# Nanobody variants against a eukaryotic thioredoxin-dependent peroxiredoxin

Target, thioredoxin-dependent peroxiredoxin: MVDPDEKDSSGNPVPSRALHIVGPDKKIKLSFLYPASTGRNMDEVLRALQSLQKASMFKIATPANWKPRDPVVISPSVTDEQAKEMFPAGYQTVDLPSNKKYLRLTNV

Starting nanobody, numbered sequentially rather than by an antibody scheme: QLQLVESGGGLVQAGGSMRLSCAASGTIDDYLVGWHRQAPGKQRELVALILFDLPDYDDSVKGRFTISRDNTKNTVYLQMNSLKVEDTAVYYCAAIYVDKYGRGYWGQGTQVTVSS

Predicted starting complex, target first:
């Protein structure tokens, strides 16, 4: 039974609109917390789910304002040797100043 | 543009610790941010970088240095532990906007000197 008067440590009501994305390992990967006055944006939930799924399949991250057909960034921990194997279709490289590391962008 | 200001450098004994700060004039959430260093007579080299919350390190500093950021302060940190004389260099912060153009910015650098 849920206490309808429960509040957080700051005295605010507990949000009535929480949504959790849970991975196959049964751990929470992302949580949305909405106040009662704010309805969910299900397009955003689906966008975030696609980002999480791509990141779990590939070592990539999605940039700010990413949409599902936009390029992604290959994780900096992926070596060039690994990237050639993991992304055989190729990727665009943007060199970092004065070094051999680079920003690497691809579609997945 | 984005302005970057490094601070926290100075003189430290070998085995000691030091934390460098890179304060940005605006949000850095969409930037790949890195620390680079240049020792006398050597080329500038990457030390550590952070893409969002994903760090990566040069092998020479792995396990001793930690890069982190505080988005509320638009600041990136380099915690340097177990310092060696070989870590003596000018340390530069760089930020590169995450897009296909990679517009980048450098700070002015901060000197780190490790004495034996």
């Amino acid at each position: 039974m849920v206490d309808p008067d429960e509040k957080d440590s700051s005295g605010n009501p507990v949000p009535s609109r929480a949504l959790h994305i849970v991975g196959p390992d049964k751990k929470i990967k992302l949580s949305f917390l909405y106040p009662a006055s704010t309805g969910r944006n299900m397009d955003e939930v689906l966008r975030a789910l696609q980002s999480l799924q791509k990141a779990s399949m590939f070592k990539i991250a999605t940039p700010a304002n990413w949409k599902p057909r936009d390029p992604v960034v290959i994780s900096p921990s992926v070596t060039d040797e690994q990237a050639k194997e993991m992304f055989p279709a190729g990727y665009q490289t943007v060199d970092l100043p004065s070094n051999k590391k680079y920003l690497r962008l691809t579609n997945v | 543009q984005l302005q970057l200001v490094e601070s926290g450098g100075g003189l430290v004994q070998a085995g000691g610790s030091m934390r460098l700060s890179c304060a940005a004039s605006g949000t850095i959430d969409d930037y790949l941010v890195g620390w680079h260093r240049q020792a006398p007579g050597k080329q500038r080299e990457l030390v550590a970088l952070i893409l969002f919350d994903l760090p990566d390190y040069d092998d020479s500093v792995k396990g001793r240095f930690t890069i982190s950021r505080d988005n509320t302060k638009n600041t990136v940190y380099l915690q340097m532990n177990s310092l060696k004389v070989e870590d003596t260099a000018v340390y530069y912060c760089a930020a590169i906007y995450v897009d296909k153009y990679g517009r980048g910015y450098w700070g002015q650098g901060t000197q780190v000197t490790v004495s034996s």

All structures here were computed, so every effect on binding is a prediction, not a measurement.

## F52→L and D56→Q

Together, F52→L and D56→Q were predicted to be deleterious. In the starting nanobody's CDR2, F52 lay against target A61 and T62, while D56 touched target P76 and formed a salt bridge with K101. The variant gave up both an aromatic ring and a charge, but it could not be placed reliably, so the cause stayed open. The starting design remained the current lead.

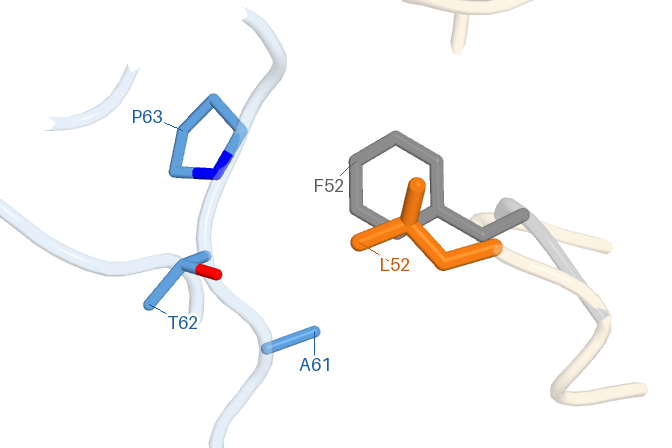
F52→L, overlaid on the earlier pose, with the old side chain gray, the new one orange and target A61, T62 and P63 blue. Here and below, any dashes link polar atoms that lie close in one sampled model; the text follows the consensus of the predictions, so the two can differ.

## L51→T, Y97→K and G102→I

With L51→T, Y97→K and G102→I, the nanobody was far less likely to bind, by the model. Binder L51 had rested on target V73 and P76, whereas Y97 and G102 in CDR3 only grazed the target. No dependable complex emerged, though a small, polar threonine seemed a poor match for that nonpolar patch.

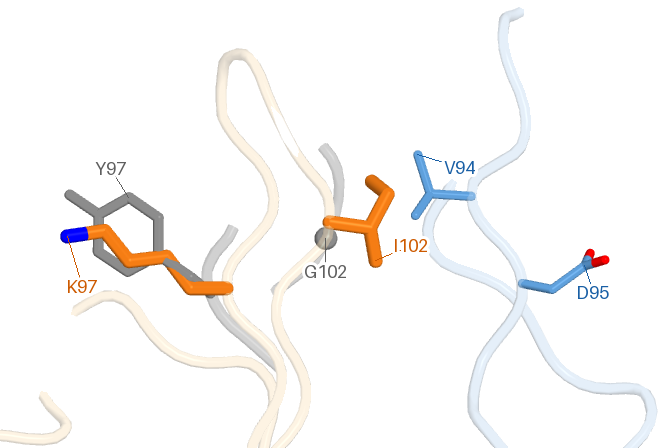
G102→I and Y97→K, superposed on the earlier pose near target V94 and D95.

## L32→I and L49→V

The pair L32→I and L49→V was predicted to be strongly deleterious. Binder L32, in CDR1, had brushed target L96 and L103, and binder L49 had met target P76 and K101. Both replacements stayed hydrophobic but branched closer to the backbone, so shape may have mattered; the variant's placement was too uncertain to tell.

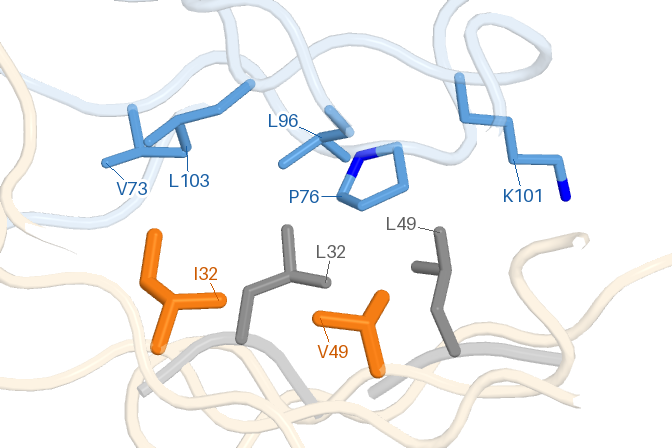
L49→V and L32→I with target V73, P76, L96, K101 and L103.

## D30→E, L32→R and L51→W

Combining D30→E, L32→R and L51→W made binding much less likely, by the model. Binder D30 had contacted target A64, and both leucines had faced nonpolar side chains. Arginine may have brought charge into greasy surroundings, and tryptophan may have crowded target V73 and P76, but there was no trustworthy structure to check.

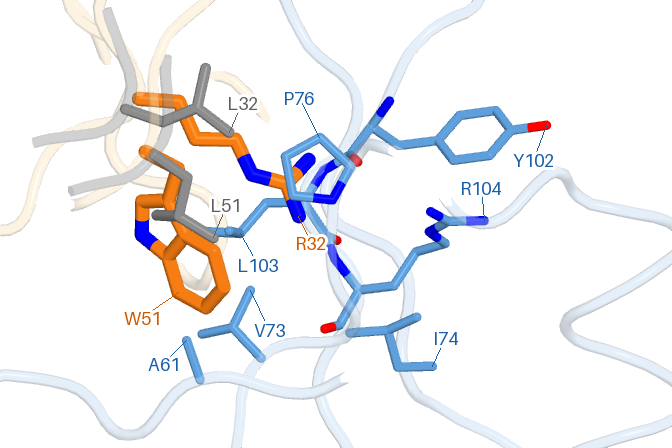
L51→W and L32→R, overlaid on the earlier pose, with target A61, V73, I74, P76, Y102, L103 and R104.

## L49→K, Y97→K and G104→Q

The prediction for L49→K, Y97→K and G104→Q was strongly deleterious. Of the original binder residues, only L49 had made substantial contact, with target P76 and K101. A lysine there could have been repelled by K101, although the variant never settled into a clear binding mode.

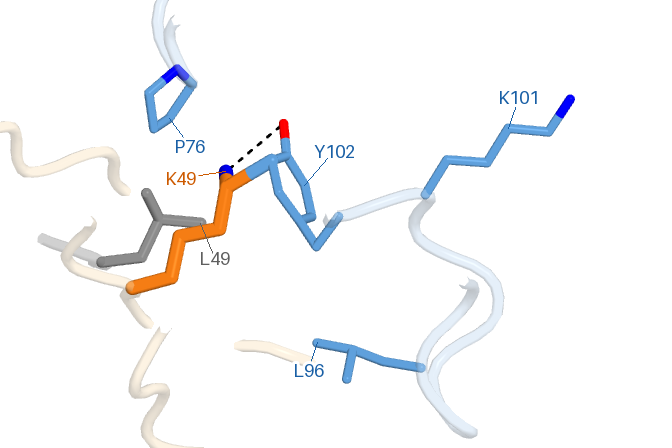
L49→K beside target P76, L96, K101 and Y102.

## D30→Q, L51→N and F52→Y

A variant carrying D30→Q, L51→N and F52→Y was far less likely to bind, by the model, and its position was unresolved. Asparagine put an amide where leucine had covered target V73 and P76, and tyrosine added a hydroxyl to the ring beside target A61. Extra polarity plausibly suited neither spot.

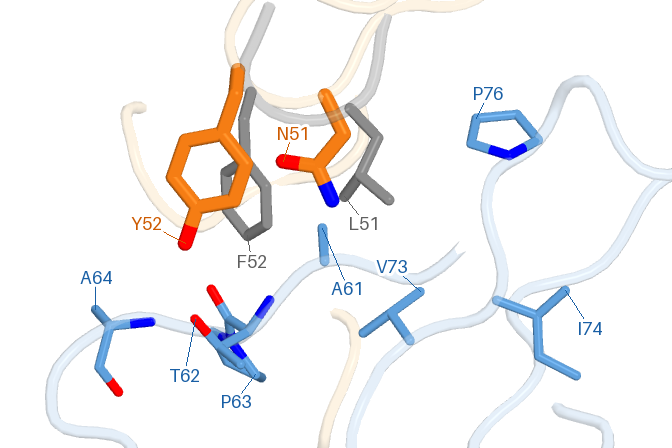
L51→N and F52→Y, mapped onto the earlier pose among target A61, T62, P63, V73 and P76.

## L32→Q, L51→I and D56→E

L32→Q, L51→I and D56→E were jointly predicted to be strongly deleterious. Isoleucine kept the hydrophobicity that had suited target V73 and P76, and glutamate kept the charge that had paired with target K101. Altered geometry or the polar glutamine could have been responsible; no reliable arrangement was available to distinguish them.

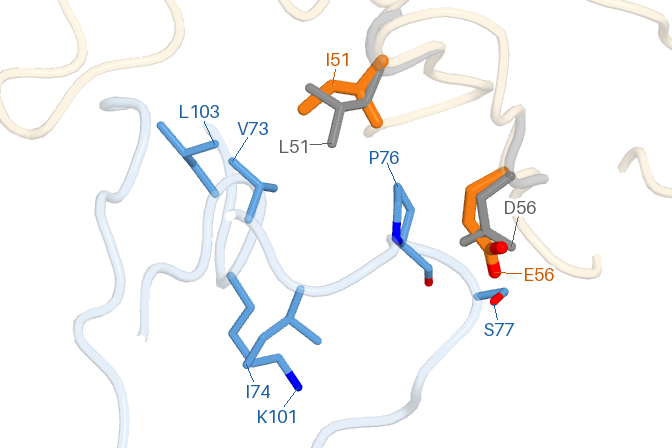
L51→I and D56→E with target V73, I74, P76, S77, K101 and L103.

## L54→N and D99→Y

Binding became much less likely, by the model, with L54→N and D99→Y. Binder L54 had only skimmed target A61, S75 and P76, as had binder D99 at target V94, L103 and L105. Such light contacts did not explain the result, and the variant had no well-defined placement.

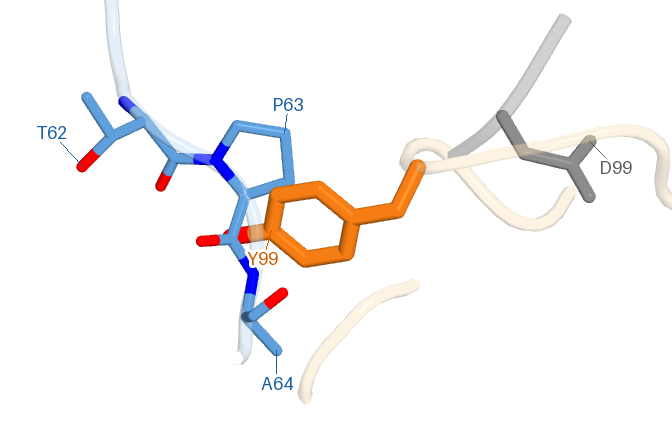
D99→Y, superposed on the earlier pose near target T62, P63 and A64.

## L49→I, D56→G and G102→N

The combination of L49→I, D56→G and G102→N was predicted to be beneficial and became the current lead. The nanobody shifted, with its I49 keeping target P76 and exchanging K101 for Y102. Binder G56 lost the salt bridge and merely brushed target P76 and S77, while binder N102 and L32 settled against target V94 and L103, respectively.

The salt bridge was evidently dispensable in this setting. Removing that side chain may have let the nanobody seat more snugly, but no replacement could be credited alone.

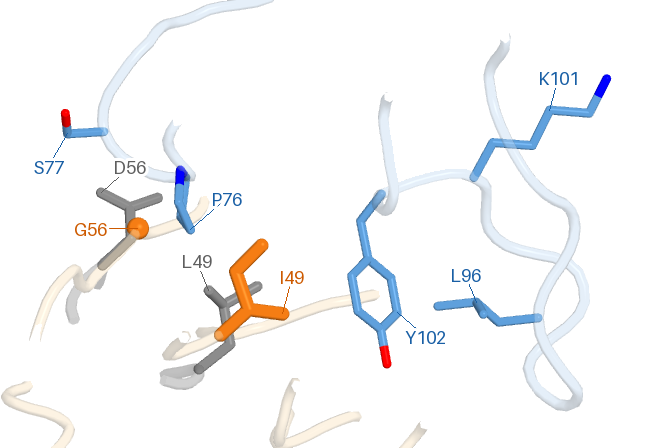
L49→I and D56→G with target P76, S77, L96, K101 and Y102.

## I49→L and G104→E

With I49→L and G104→E, the nanobody was more likely to bind, by the model, and both were carried forward. The restored leucine met target P76 and Y102, as isoleucine had. Binder G104 had only grazed target P97, whereas E104 lay along target L96 and hydrogen-bonded to the S98 backbone and the S98 and Y102 side chains. Binder P55 also gained a main-chain hydrogen bond with target S77.

Glutamate seemed the likelier contributor, since its methylenes can cover a leucine while its carboxylate accepts bonds from hydroxyls and a backbone amide.

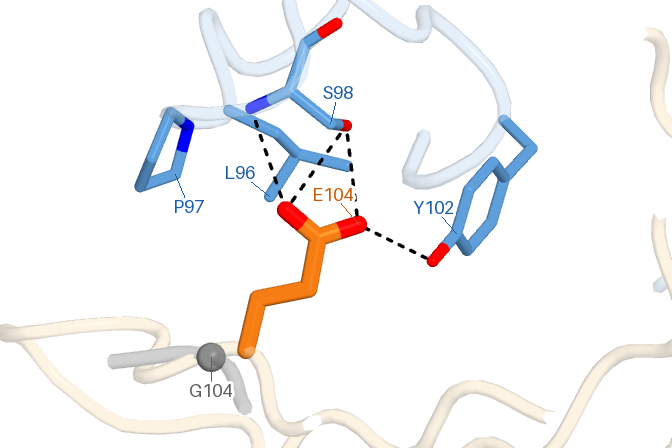
G104→E beside target L96, P97, S98 and Y102.

## L49→K, G56→D and Y97→K

Against the current lead, L49→K, G56→D and Y97→K were predicted to be strongly deleterious. By this stage binder Y97 rested on target A64 and hydrogen-bonded to N65. Losing that ring, or placing charges near target P76, could have hurt, but the complex was too poorly defined to say.

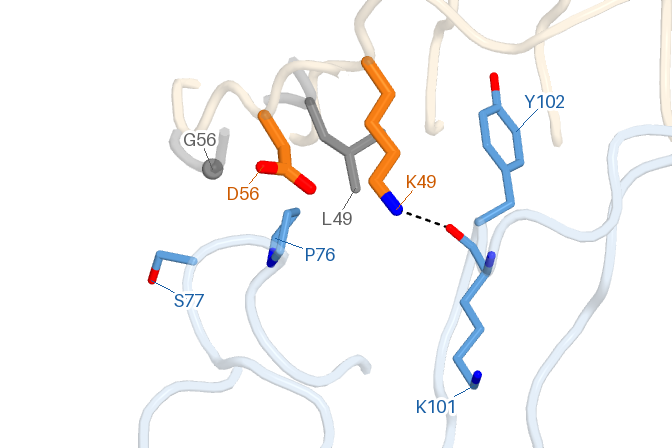
L49→K and G56→D with target P76, S77, K101 and Y102.

## F52→I and L54→V

F52→I with L54→V left the nanobody far less likely to bind, by the model. Binder I52 scarcely reached target A61, which phenylalanine had covered, and binder V54 stayed peripheral, near target S75, P76 and S77. The lost ring was the more apparent explanation, though it was not tested alone.

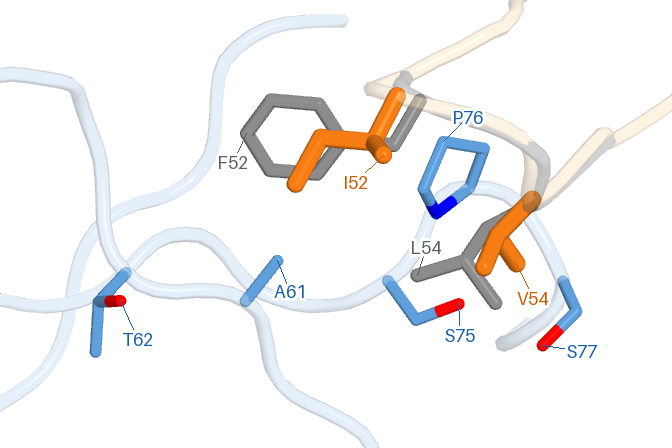
L54→V and F52→I with target A61, T62, S75, P76 and S77.

## L32→W and E104→A

Pairing L32→W with E104→A was predicted to be strongly deleterious. Tryptophan kept leucine's contacts with target Y102 and L103 and added L96, but alanine retained none of glutamate's interactions. Backbone hydrogen bonds from binder R44 to target K100 and binder P55 to target S77 also disappeared. Added hydrophobic contact apparently did not make up for the lost polar ones.

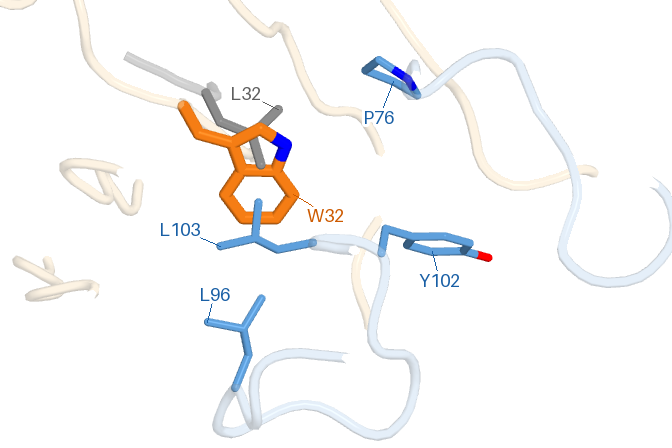
L32→W among target P76, L96, Y102 and L103.

## L32→Y and G56→D

By the model, L32→Y and G56→D made binding much less likely. Binder L32 had fitted against target Y102 and L103, where tyrosine may have been too bulky, and aspartate restored a side chain near target P76 and S77. Without a credible placement, either remained a possible cause.

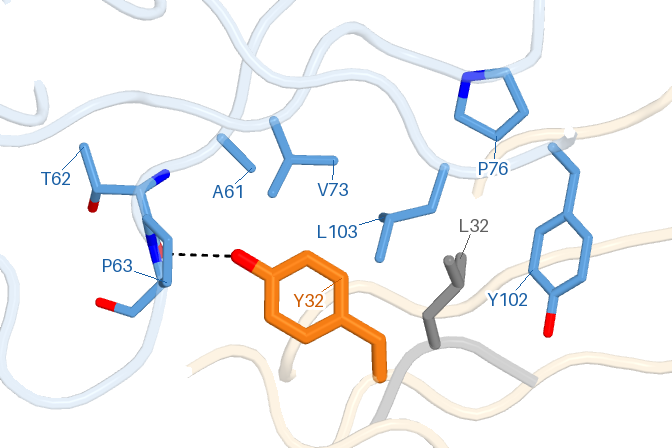
L32→Y with target A61, T62, P63, V73, P76, Y102 and L103.

## L49→K, V98→I and E104→G

The set L49→K, V98→I and E104→G was predicted to be deleterious. Binder K49 kept leucine's contacts and hydrogen-bonded to the target Y102 backbone, but sat near the like-charged target R104. Binder I98 reached target V73 as well as P63 and L103. Meanwhile, the glutamate's bonds vanished and binder Y97 came away from target A64 and N65, losses that probably outweighed the gains.

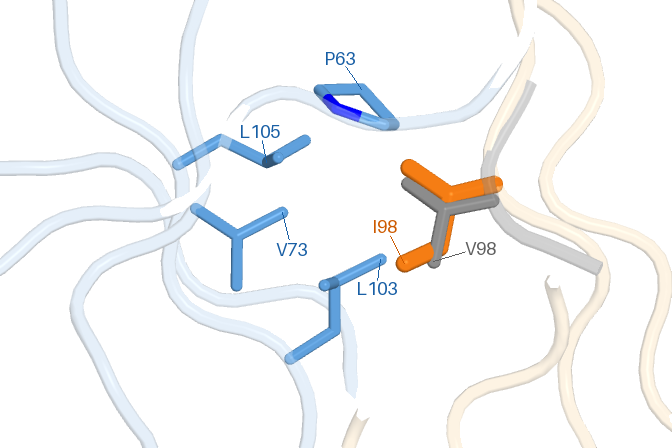
V98→I beside target P63, V73, L103 and L105.

## G56→Q and E104→K

After G56→Q and E104→K, the nanobody was far less likely to bind, by the model. It shifted, with its Q56 against target P76 and Y102, while its L32 and H36 lost that tyrosine. Binder K104 still lay along target L96 but made none of glutamate's hydrogen bonds, consistent with a site that favored an acceptor.

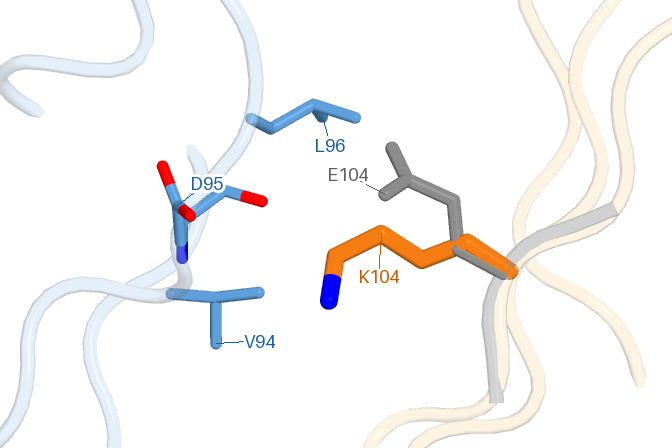
E104→K near target V94, D95 and L96, with the old binder overlaid on the new pose.

## D53→G and E104→G

D53→G plus E104→G was predicted to be deleterious. Binder position 53 made no lasting target contact before or after, whereas G104 gave up target L96, S98 and Y102. The backbone bond between binder R44 and target K100 went too. This pointed to the glutamate, although glycine at 53 might also have loosened CDR2.

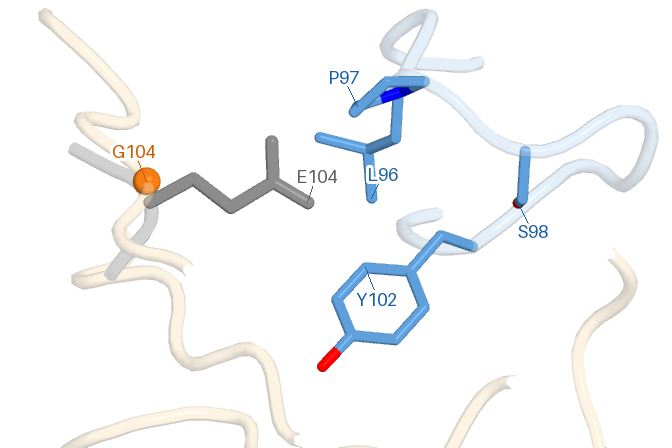
E104→G with target L96, P97, S98 and Y102.

## F52→M and L54→I

The variant with F52→M and L54→I was much less likely to bind, by the model. Methionine made only glancing contact with target A61 and T62, and isoleucine remained marginal, as leucine had been. A flexible chain seemed a poor substitute for phenylalanine's flat ring, though branching at binder position 54 could also have mattered.

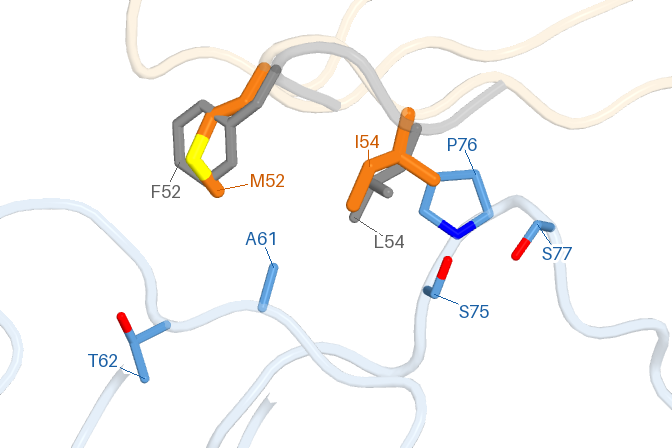
L54→I and F52→M near target A61, T62, S75, P76 and S77.

## G56→E, Y97→F and E104→I

Taken together, G56→E, Y97→F and E104→I were predicted to be deleterious. In a shifted complex, binder E56 leaned on target P76, and binder F97 kept target A64 but lacked the hydroxyl to bond with N65. Binder I104 hardly reached target L96, and the backbone bonds to target K100 and S77 were lost. The missing hydrogen bonds offered a plausible explanation.

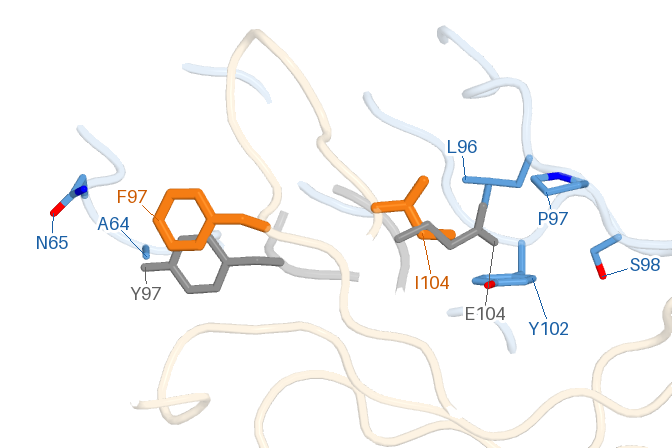
E104→I and Y97→F with target A64, N65, L96, P97, S98 and Y102.

## The final design and what the target favors

The best design came from the I49→L and G104→E variant and differed from the start by D56→G, G102→N and G104→E. It was far more likely to bind than the start, by the model, and its interface was predicted with moderate confidence.

Final nanobody: QLQLVESGGGLVQAGGSMRLSCAASGTIDDYLVGWHRQAPGKQRELVALILFDLPGYDDSVKGRFTISRDNTKNTVYLQMNSLKVEDTAVYYCAAIYVDKYNREYWGQGTQVTVSS

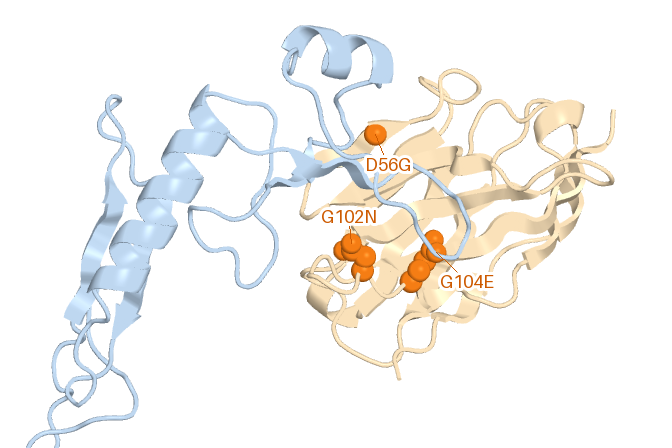
The whole final complex, with the target pale blue, the binder pale orange and side chains that differ from the start as orange spheres.

The predictions favored a hydrophobic center of moderately sized side chains. Binder L49 and L51 covered target P76, binder L32, I96 and V98 gathered around target L103, and framework H36 and L46 helped enclose target Y102. Beside this, they favored aromatic rings: binder F52 on target A61, and binder Y97 on target A64 with a hydrogen bond to N65.

At binder position 104 they favored glutamate, accepting hydrogen bonds from target S98 and Y102; every variant that removed it fared worse, though always alongside other replacements. Glycine at binder position 56 and asparagine at 102 were favored as part of a combination. With the same caution about grouped replacements, the predictions argued against charge or extra bulk at binder position 32, polar or oversized residues at 51, lysine at 49, 97 or 104, and giving up the phenylalanine at 52.